Engineer: We are looking at a nanobody against a muconolactone isomerase domain-containing protein from an unclassified Chloroflexota bacterium.
Target sequence: MQFLVLTKAGTTNLPPQVMLQLVRQTFEMVLEKREPRIKQAFSFAGERAGAFIIEAGSAEELSDIVSNLPFSGVVDVSIHALTTTEQALKTIKNAEQRVAQMAPAMGR
Starting nanobody: QVQLQESGGGLVQPGGSLRLSCAASGDVSSIFQMGWYRQSPGKQRELVATILDNGKTNHVYSVKGRFTISRENAKNAWYLQMNSLKPEDTGVYYCHALLLSGAESWGQGTQVTVSS

The two are predicted to dock like this:
């Protein structure tokens, strides 16, 4: 299962130099593929934020991956479970069929 | 300033165990993060594990479940317990301190060799 994990600079009392070193350690870990369950990583241009595409089999595994990042204690994290556009289309088509099947009963 | 000195390296067979120690002296109260890095032959120095002043730990995937970073505050000492050692764990292991100032300190390194 894939997750989009967004990170941004949080409210912290840490000096900027310490924050930058934790960020560097995290980027090096990701770029050197030392956490292979992170499949892609991005930095936002013009923003102190980033994104990870992570494969995990459970919420527990995902939490373990995220909490194990060197900067996890000093960034704000939001997590979004992902599906594919193909699966989303199937869901929409099923919903269209249900609505169409209900229309004669609702036309009263 | 912080001074770091590693010990506990050596030659060990695959599947064996070692415990690395890092003793810190100087301004140890300013340490925010301690870490272990390793440098394998022909490769760049890479992070292995970290521990924050609040006790939170991080371990890279290749050592998770096998290596454990810990600290003993009373002795200003940090440890890396290395179990189930593999030949790819061979390298020079360095203790690293990140201070609240942003300054870093490194130990001299200790050789770990895992071979049959």
């Amino acid at each position: 299962m894939q997750f989009l994990v967004l990170t941004k600079a949080g409210t912290t009392n840490l000096p900027p130099q310490v924050m930058l070193q934790l960020v560097r350690q995290t980027f090096e870990m990701v770029l050197e593929k030392r956490e292979p369950r992170i499949k892609q990583a991005f930095s936002f241009a013009g923003e102190r934020a980033g994104a990870f595409i992570i494969e995990a089999g459970s919420a527990e595994e995902l939490s373990d991956i995220v909490s194990n990042l060197p900067f996890s204690g000093v960034v704000d994290v939001s997590i979004h479970a992902l599906t594919t556009t193909e699966q989303a289309l199937k869901t929409i088509k099923n919903a269209e069929q249900r609505v169409a099947q209900m229309a004669p009963a609702m036309g009263r | 300033q912080v001074q770091l000195q590693e010990s506990g390296g050596g030659l060990v067979q695959p599947g064996g165990s070692l415990r690395l120690s890092c003793a810190a002296s100087g301004d140890v109260s300013s340490i925010f993060q301690m870490g272990w890095y390793r440098q394998s032959p022909g490769k760049q120095r890479e992070l292995v594990a970290t521990i924050l002043d609040n006790g939170k730990t991080n371990h890279v995937y290749s050592v998770k479940g096998r290596f454990t970073i810990s600290r003993e505050n009373a002795k200003n000492a940090w440890y890396l317990q290395m179990n189930s050692l593999k030949p790819e764990d061979t390298g020079v292991y360095y203790c690293h301190a990140l201070l609240l100032s942003g300054a870093e300190s490194w130990g001299q390194g200790t050789q770990v060799t895992v071979s049959s």
How does the starting design sit?

Analyst: It lies across a target surface built from two helical stretches and the loops beside them. In CDR1, the binder's Phe32 packs on target Leu14, Val18 and Leu22, a greasy patch, while Gln33 hydrogen-bonds to target Gln25. In CDR2, Lys56 hydrogen-bonds to the backbone of target Ser67 and to Ser72, and Asn58 packs on target Asn68. In CDR3, Leu98 packs on target Gln21, and Glu104 reaches both Gln21 and Arg24. Framework residues join in too: Tyr61 packs on target Glu35, Pro36 and Arg37. Nothing here has been tested at the bench; the structures are computed, and each effect is called from a structure prediction model's score for the interface.

Engineer: The first edit is Q33Y in CDR1. It trades the side chain that bonds to target Gln25 for a large aromatic one. What happens?

Analyst: Predicted binding is much weaker, so the baseline stays as it is. The model no longer settles on a placement it trusts, so no new contacts can be read for Tyr33. Tyrosine is bulkier than glutamine and lacks its amide, which may be why it suits target Gln25 less well.

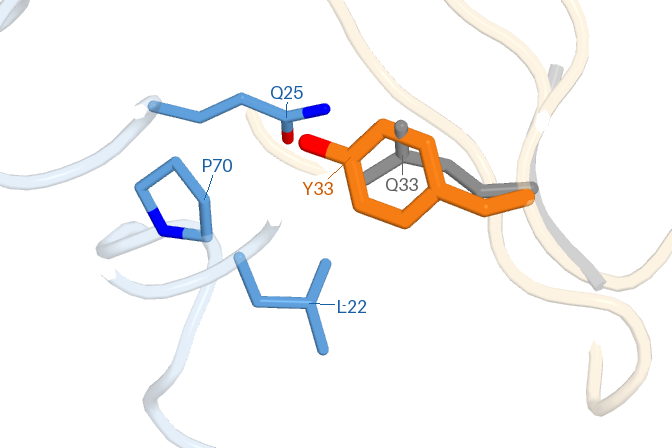
Q33Y near target Leu22, Gln25 and Pro70, laid onto the earlier design's pose, with the old side chain gray, the new one orange and the target's residues blue. Only one of the repeated predictions is pictured each time, with dashes for its possible hydrogen bonds; some don't hold up in repeat predictions, and the text doesn't count them.

Engineer: Next is H96K in CDR3. His96 only grazes target Gln25, and the edit brings in a long, positively charged side chain.

Analyst: Predicted binding is stronger, and H96K joins the baseline. The contacts don't explain why: Lys96 ends up near target Arg24, and two positive charges should repel. Elsewhere, Lys56 now packs on target Ser72 instead of hydrogen-bonding to it, and the binder's Lys64 is no longer crowded against target Arg37, another like-charged pair.

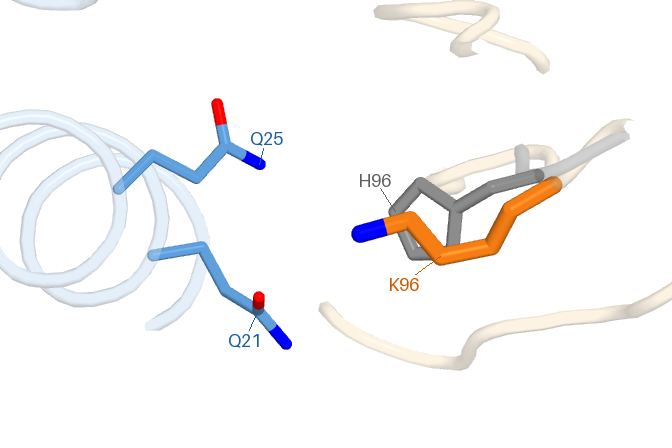
H96K beside target Gln21 and Gln25.

Engineer: G102N, also in CDR3, gives a side chain to a glycine that lightly touches target Gln17, Val18 and Gln21. Does the extra polar group help?

Analyst: No, this variant has much weaker predicted binding, and the baseline is unchanged. The modelled pose becomes too uncertain to show what Asn102 would touch. Glycine is the smallest residue, so the added bulk may be hard to fit against the helix here.

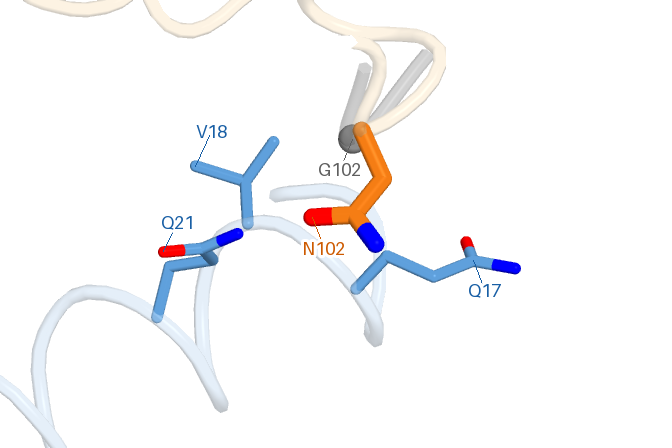
G102N beside target Gln17, Val18 and Gln21, laid onto the earlier design's pose.

Engineer: Now two edits together, K56R/L98Y. Lys56 hydrogen-bonds to the backbone of target Ser67 and Leu69 and packs on Ser72; Leu98 packs on target Gln21. Arginine keeps the charge, and tyrosine brings an aromatic ring.

Analyst: The pair makes predicted binding much weaker, and neither edit is kept. Contacts at both positions become unreadable because the model loses confidence in the pose. Both new side chains are larger than the old ones, which may matter, but the variant can't say which edit does the harm.

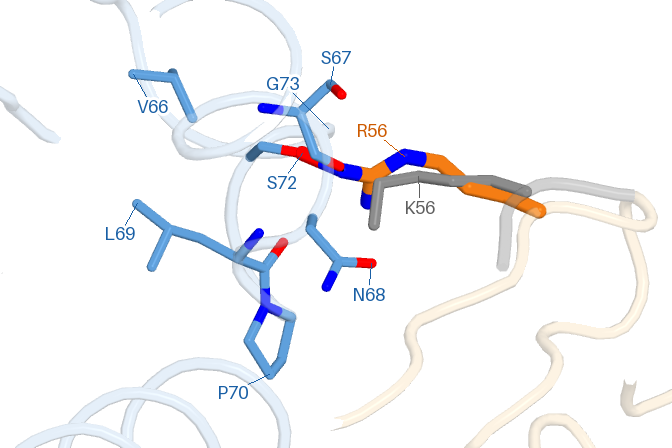
K56R near target Val66, Ser67, Asn68, Leu69, Pro70, Ser72 and Gly73.

Engineer: Back to CDR1 with Q33K. Lysine is long and flexible and can still hydrogen-bond. Can it replace the glutamine facing target Gln25?

Analyst: Much weaker predicted binding again, so Gln33 stays in the baseline. As with tyrosine, no dependable placement comes out. Lysine's charge may be a poor trade for a neutral amide that already bonds to Gln25.

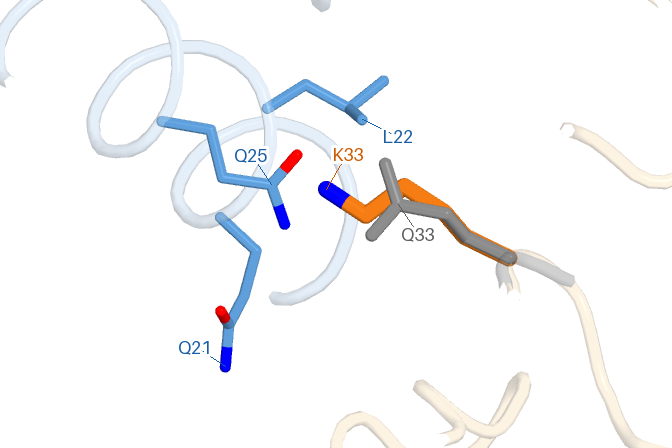
Q33K near target Gln21, Leu22 and Gln25, laid onto the earlier design's pose.

Engineer: T50Q/E104L changes CDR2 and CDR3 at once. Thr50 only brushes target Gln25, but Glu104 hydrogen-bonds to Gln21 and forms a salt bridge with Arg24. Leucine can do neither.

Analyst: This variant falls far behind the baseline in predicted binding and is dropped. The interface is no longer modelled with any certainty. Losing the charge that pairs with Arg24 is a plausible cause, though T50Q comes along with it and could share the blame.

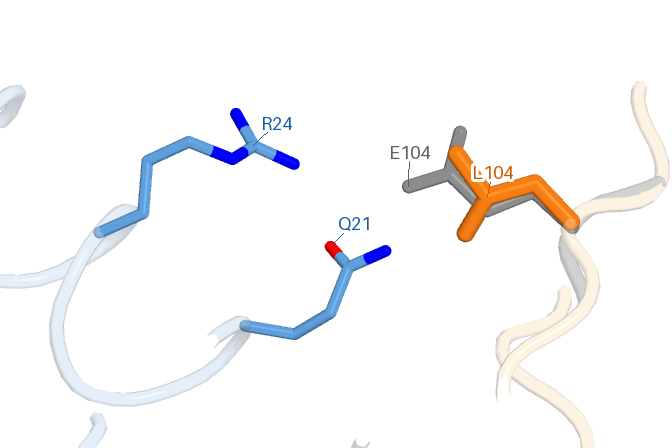
E104L beside target Gln21 and Arg24, laid onto the earlier design's pose.

Engineer: K96Q takes the charge off Lys96, which sits close to target Arg24. Does removing that like-charge clash pay off?

Analyst: It doesn't: predicted binding is much weaker, and Lys96 remains. The listed contacts would suggest the opposite, so they don't explain the result. With no trusted pose for Gln96, the safest reading is that the model prefers lysine here for reasons the contacts don't show.

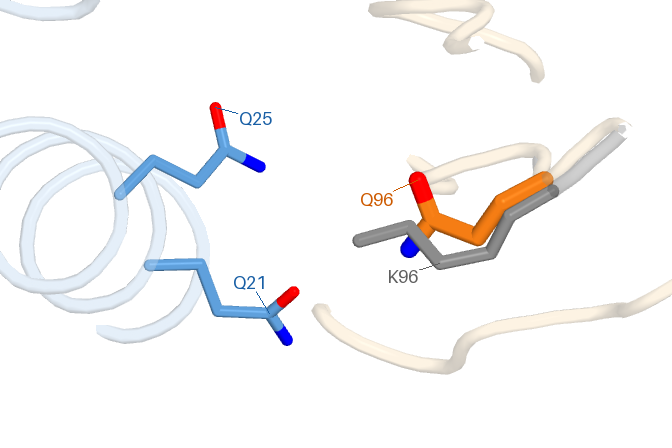
K96Q near target Gln21 and Gln25.

Engineer: L52F/E104T is another pair. Leu52 in CDR2 has no steady target contact, and phenylalanine is larger and aromatic. Threonine at 104 gives up the negative charge near Arg24.

Analyst: Predicted binding is stronger, and both edits enter the baseline. Phe52 now packs on target Leu22, as one might expect of a greasy ring beside a greasy side chain. Thr104 merely skims Gln21, so the salt bridge with Arg24 is gone. Lys56 regains its hydrogen bond to target Ser72, and Lys96 no longer sits near Arg24. The new packing may outweigh the lost salt bridge, but the edits arrive together, so neither gets the credit alone.

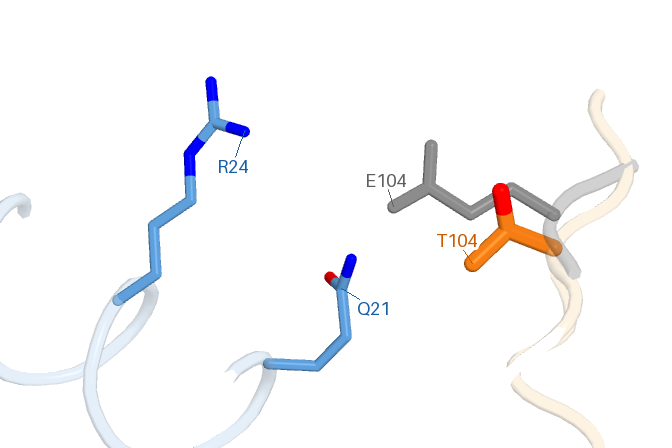
E104T beside target Gln21 and Arg24.

Engineer: F52M tests that ring directly. Methionine is also greasy, but flexible and not aromatic.

Analyst: Predicted binding is weaker, though not drastically, and Phe52 stays. Met52 still packs on target Leu22, so the contact survives the swap. Nearby, Asn58 gains packing on target Pro70 but loses its hydrogen bond to the backbone of Leu69. Either that loss or the missing aromatic ring could account for the drop.

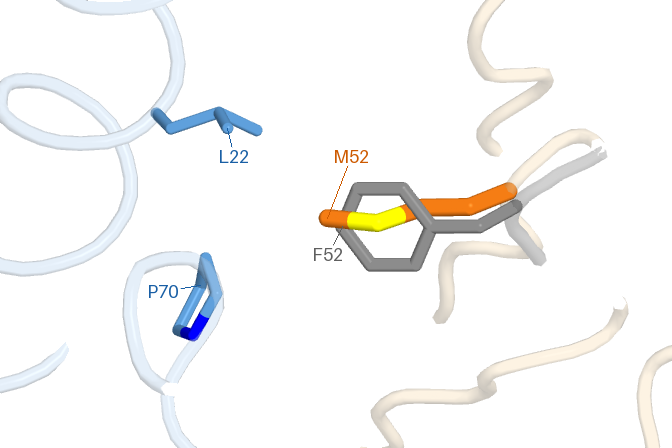
F52M beside target Leu22 and Pro70.

Engineer: N58I works on that neighbor. Asn58 hydrogen-bonds to the backbone of target Asn68 and Leu69 and packs on Asn68. Isoleucine gives up those bonds for a greasy, branched side chain.

Analyst: The trade gives stronger predicted binding, and N58I becomes part of the baseline. Ile58 keeps its packing on target Asn68 and adds Pro70, and Phe52 now packs on Pro70 as well. Greasy contact around that proline probably makes up for the lost hydrogen bonds.

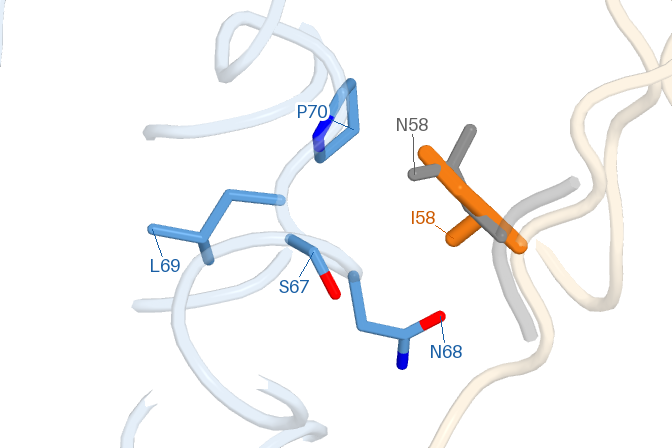
N58I near target Ser67, Asn68, Leu69 and Pro70.

Engineer: L98S puts a small polar side chain where Leu98 packs on target Gln21.

Analyst: Predicted binding is much weaker, and the baseline keeps Leu98. The model can't place this variant reliably. Serine is too small and too polar to replace leucine's packing, which is the likely reason.

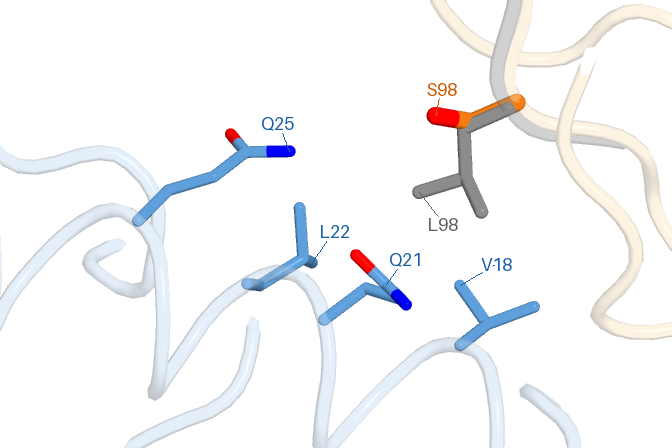
L98S near target Val18, Gln21, Leu22 and Gln25, laid onto the earlier design's pose.

Engineer: F32Y looks gentle. The ring stays, with one hydroxyl added, against target Leu14, Val18 and Leu22.

Analyst: Small as it is, the edit leaves predicted binding much weaker, so Phe32 stays. No reliable pose remains to show where Tyr32 goes. All three target side chains are greasy, so a polar hydroxyl may be unwelcome among them.

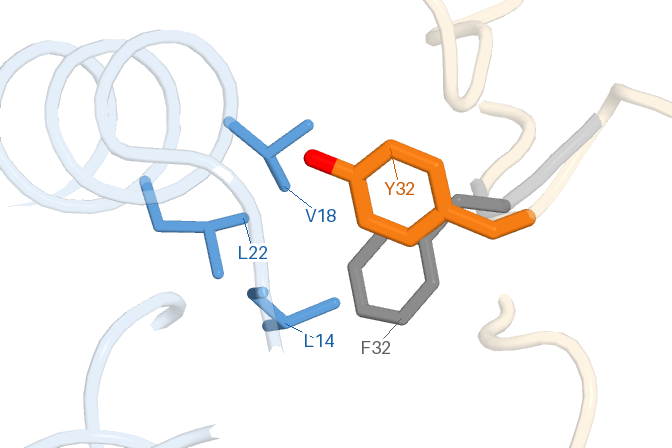
F32Y beside target Leu14, Val18 and Leu22, laid onto the earlier design's pose.

Engineer: F32T/G102D changes the same phenylalanine to a small, partly polar residue and gives Gly102 a negatively charged side chain.

Analyst: Far weaker predicted binding, and the baseline holds. The computed placement can't be trusted, so there are no new contacts to compare. Threonine offers much less greasy surface than phenylalanine, and aspartate adds bulk and charge at the glycine; either could be responsible.

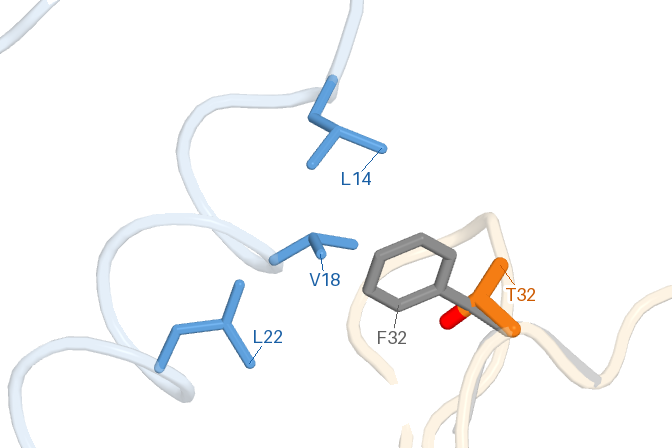
F32T beside target Leu14, Val18 and Leu22, laid onto the earlier design's pose.

Engineer: F52L/G102A returns position 52 to its original leucine and adds only a methyl group at Gly102. Phe52 currently packs on target Leu22 and Pro70.

Analyst: Predicted binding drops a long way, and both edits are rejected. Again, the pose is too doubtful to read. Losing the ring against Leu22 and Pro70 may contribute, as may the extra bulk at 102, but the pair doesn't separate them.

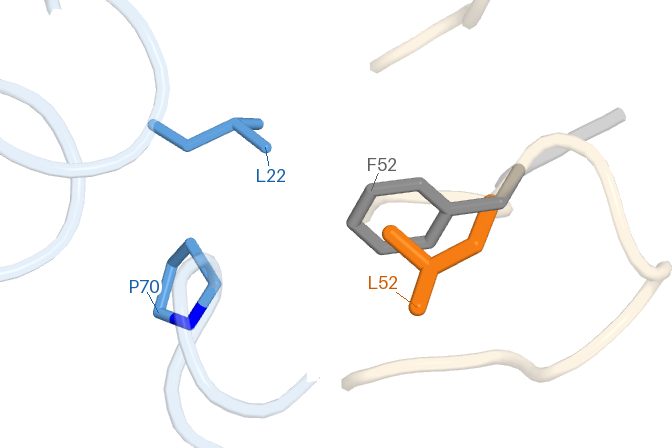
F52L beside target Leu22 and Pro70, laid onto the earlier design's pose.

Engineer: Q33R/K56G puts a large positive side chain opposite target Gln25 and strips away the lysine that hydrogen-bonds to the Ser67 backbone and to Ser72.

Analyst: This one is much weaker in predicted binding, and the baseline doesn't move. Neither position has a contact that can be relied on. Glycine has no side chain with which to make Lys56's hydrogen bonds, a likely cost, but Q33R may do damage of its own.

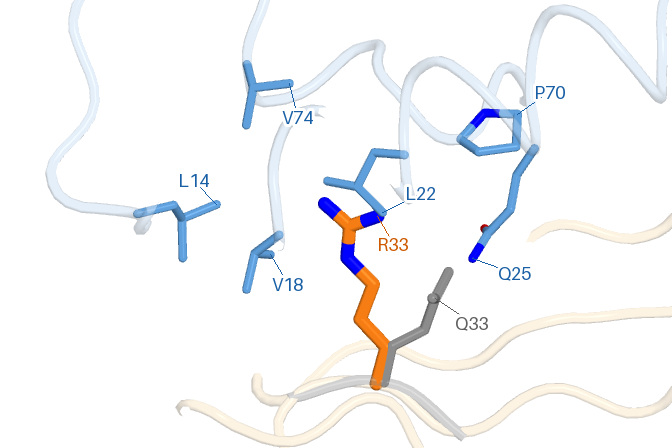
Q33R near target Leu14, Val18, Leu22, Gln25, Pro70 and Val74, laid onto the earlier design's pose.

Engineer: S101W places the largest side chain at a CDR3 position that only grazes target Gln17. Is there room to gain contact?

Analyst: Apparently not: predicted binding is much weaker, and Ser101 remains. The model finds no placement it can stand behind. Tryptophan's sheer size is the likeliest problem, since serine is small and makes little contact.

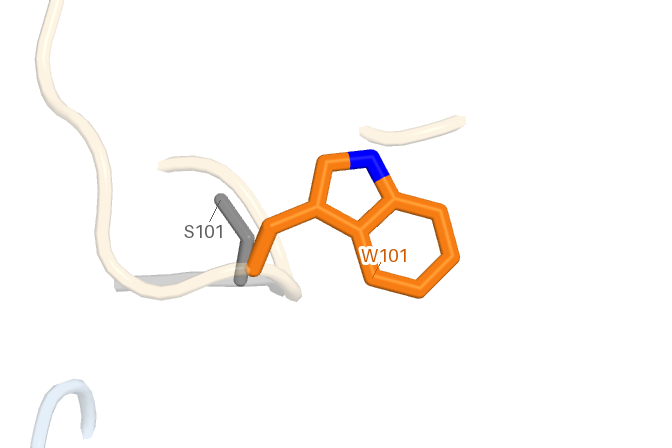
S101W laid onto the earlier design's pose, with no target residue close enough to be drawn.

Engineer: F32I/K96M keeps position 32 greasy but drops the ring, and makes position 96 greasy and uncharged. Lys96 now lightly touches target Gln21 and Gln25.

Analyst: Predicted binding is much weaker, so neither edit is carried forward. The pose loses its certainty here too. Isoleucine lacks the flat ring that covers Leu14, Val18 and Leu22, and methionine lacks lysine's charge; the variant can't tell us which matters more.

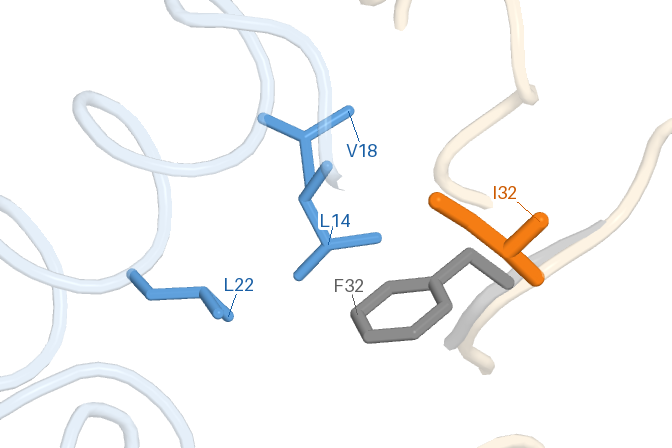
F32I beside target Leu14, Val18 and Leu22, laid onto the earlier design's pose.

Engineer: T104N swaps one small polar residue for another, slightly larger, where Thr104 lightly touches target Gln21.

Analyst: Predicted binding is much weaker, and Thr104 stays. The binder shifts on the target, and Asn104 has no steady contact there. Thr104 touches so little that its contacts don't explain so large a drop.

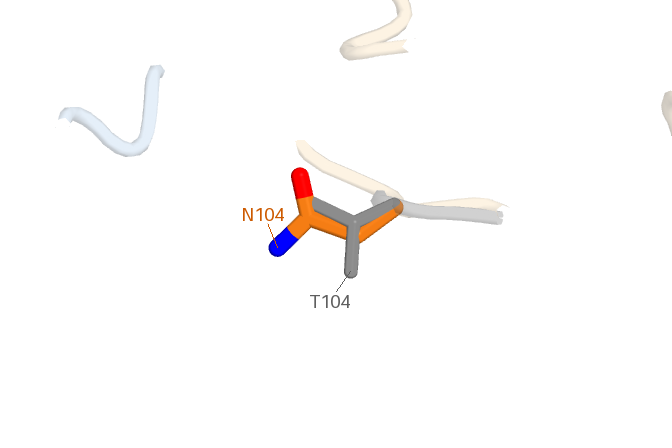
T104N, with the old binder laid onto the new pose and no target residue close enough to be drawn.

Engineer: Which design is best overall, then?

Analyst: The baseline carrying H96K, L52F, E104T and N58I. Its predicted binding is much stronger than the starting design's, and its modelled interface is confident.
Final sequence: QVQLQESGGGLVQPGGSLRLSCAASGDVSSIFQMGWYRQSPGKQRELVATIFDNGKTIHVYSVKGRFTISRENAKNAWYLQMNSLKPEDTGVYYCKALLLSGATSWGQGTQVTVSS

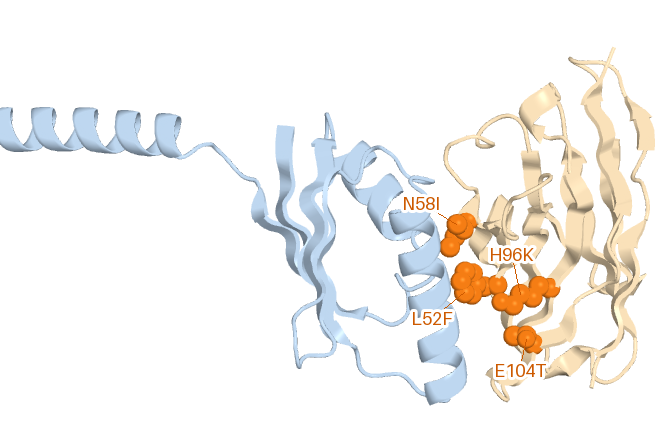
The whole final complex, with the target pale blue, the binder pale orange, and the side chains that differ from the start shown as orange spheres.

Engineer: What does this target want from a binder?

Analyst: The predictions favor greasy side chains on its two greasy patches. At position 32, phenylalanine covers target Leu14, Val18 and Leu22, and even tyrosine does badly. At 52, phenylalanine reaches Leu22 and Pro70; methionine is a weaker substitute, and leucine fails alongside another edit. At 58, isoleucine beats asparagine by packing on Asn68 and Pro70. At 98, leucine packs on Gln21, where serine is a poor replacement and tyrosine fails in a pair.

Between those patches, keep polar groups that match. Gln33 suits target Gln25, while tyrosine and lysine do not. Lys56 bonds to the Ser67 backbone and to Ser72, and both variants that change it lose, though each carries a second edit. Lysine is also favored at 96, for reasons the contacts leave open. At 104, threonine is the best supported choice, but it came in with L52F, so its own share is unknown.

Avoid bulk at the tight end of CDR3: tryptophan at 101 and asparagine at 102 both fare badly, and the other edits to Gly102 fail in pairs. Above all, don't judge an edit by its contact count alone. Here a lost salt bridge accompanies a predicted gain, and a single added hydroxyl accompanies a large predicted loss.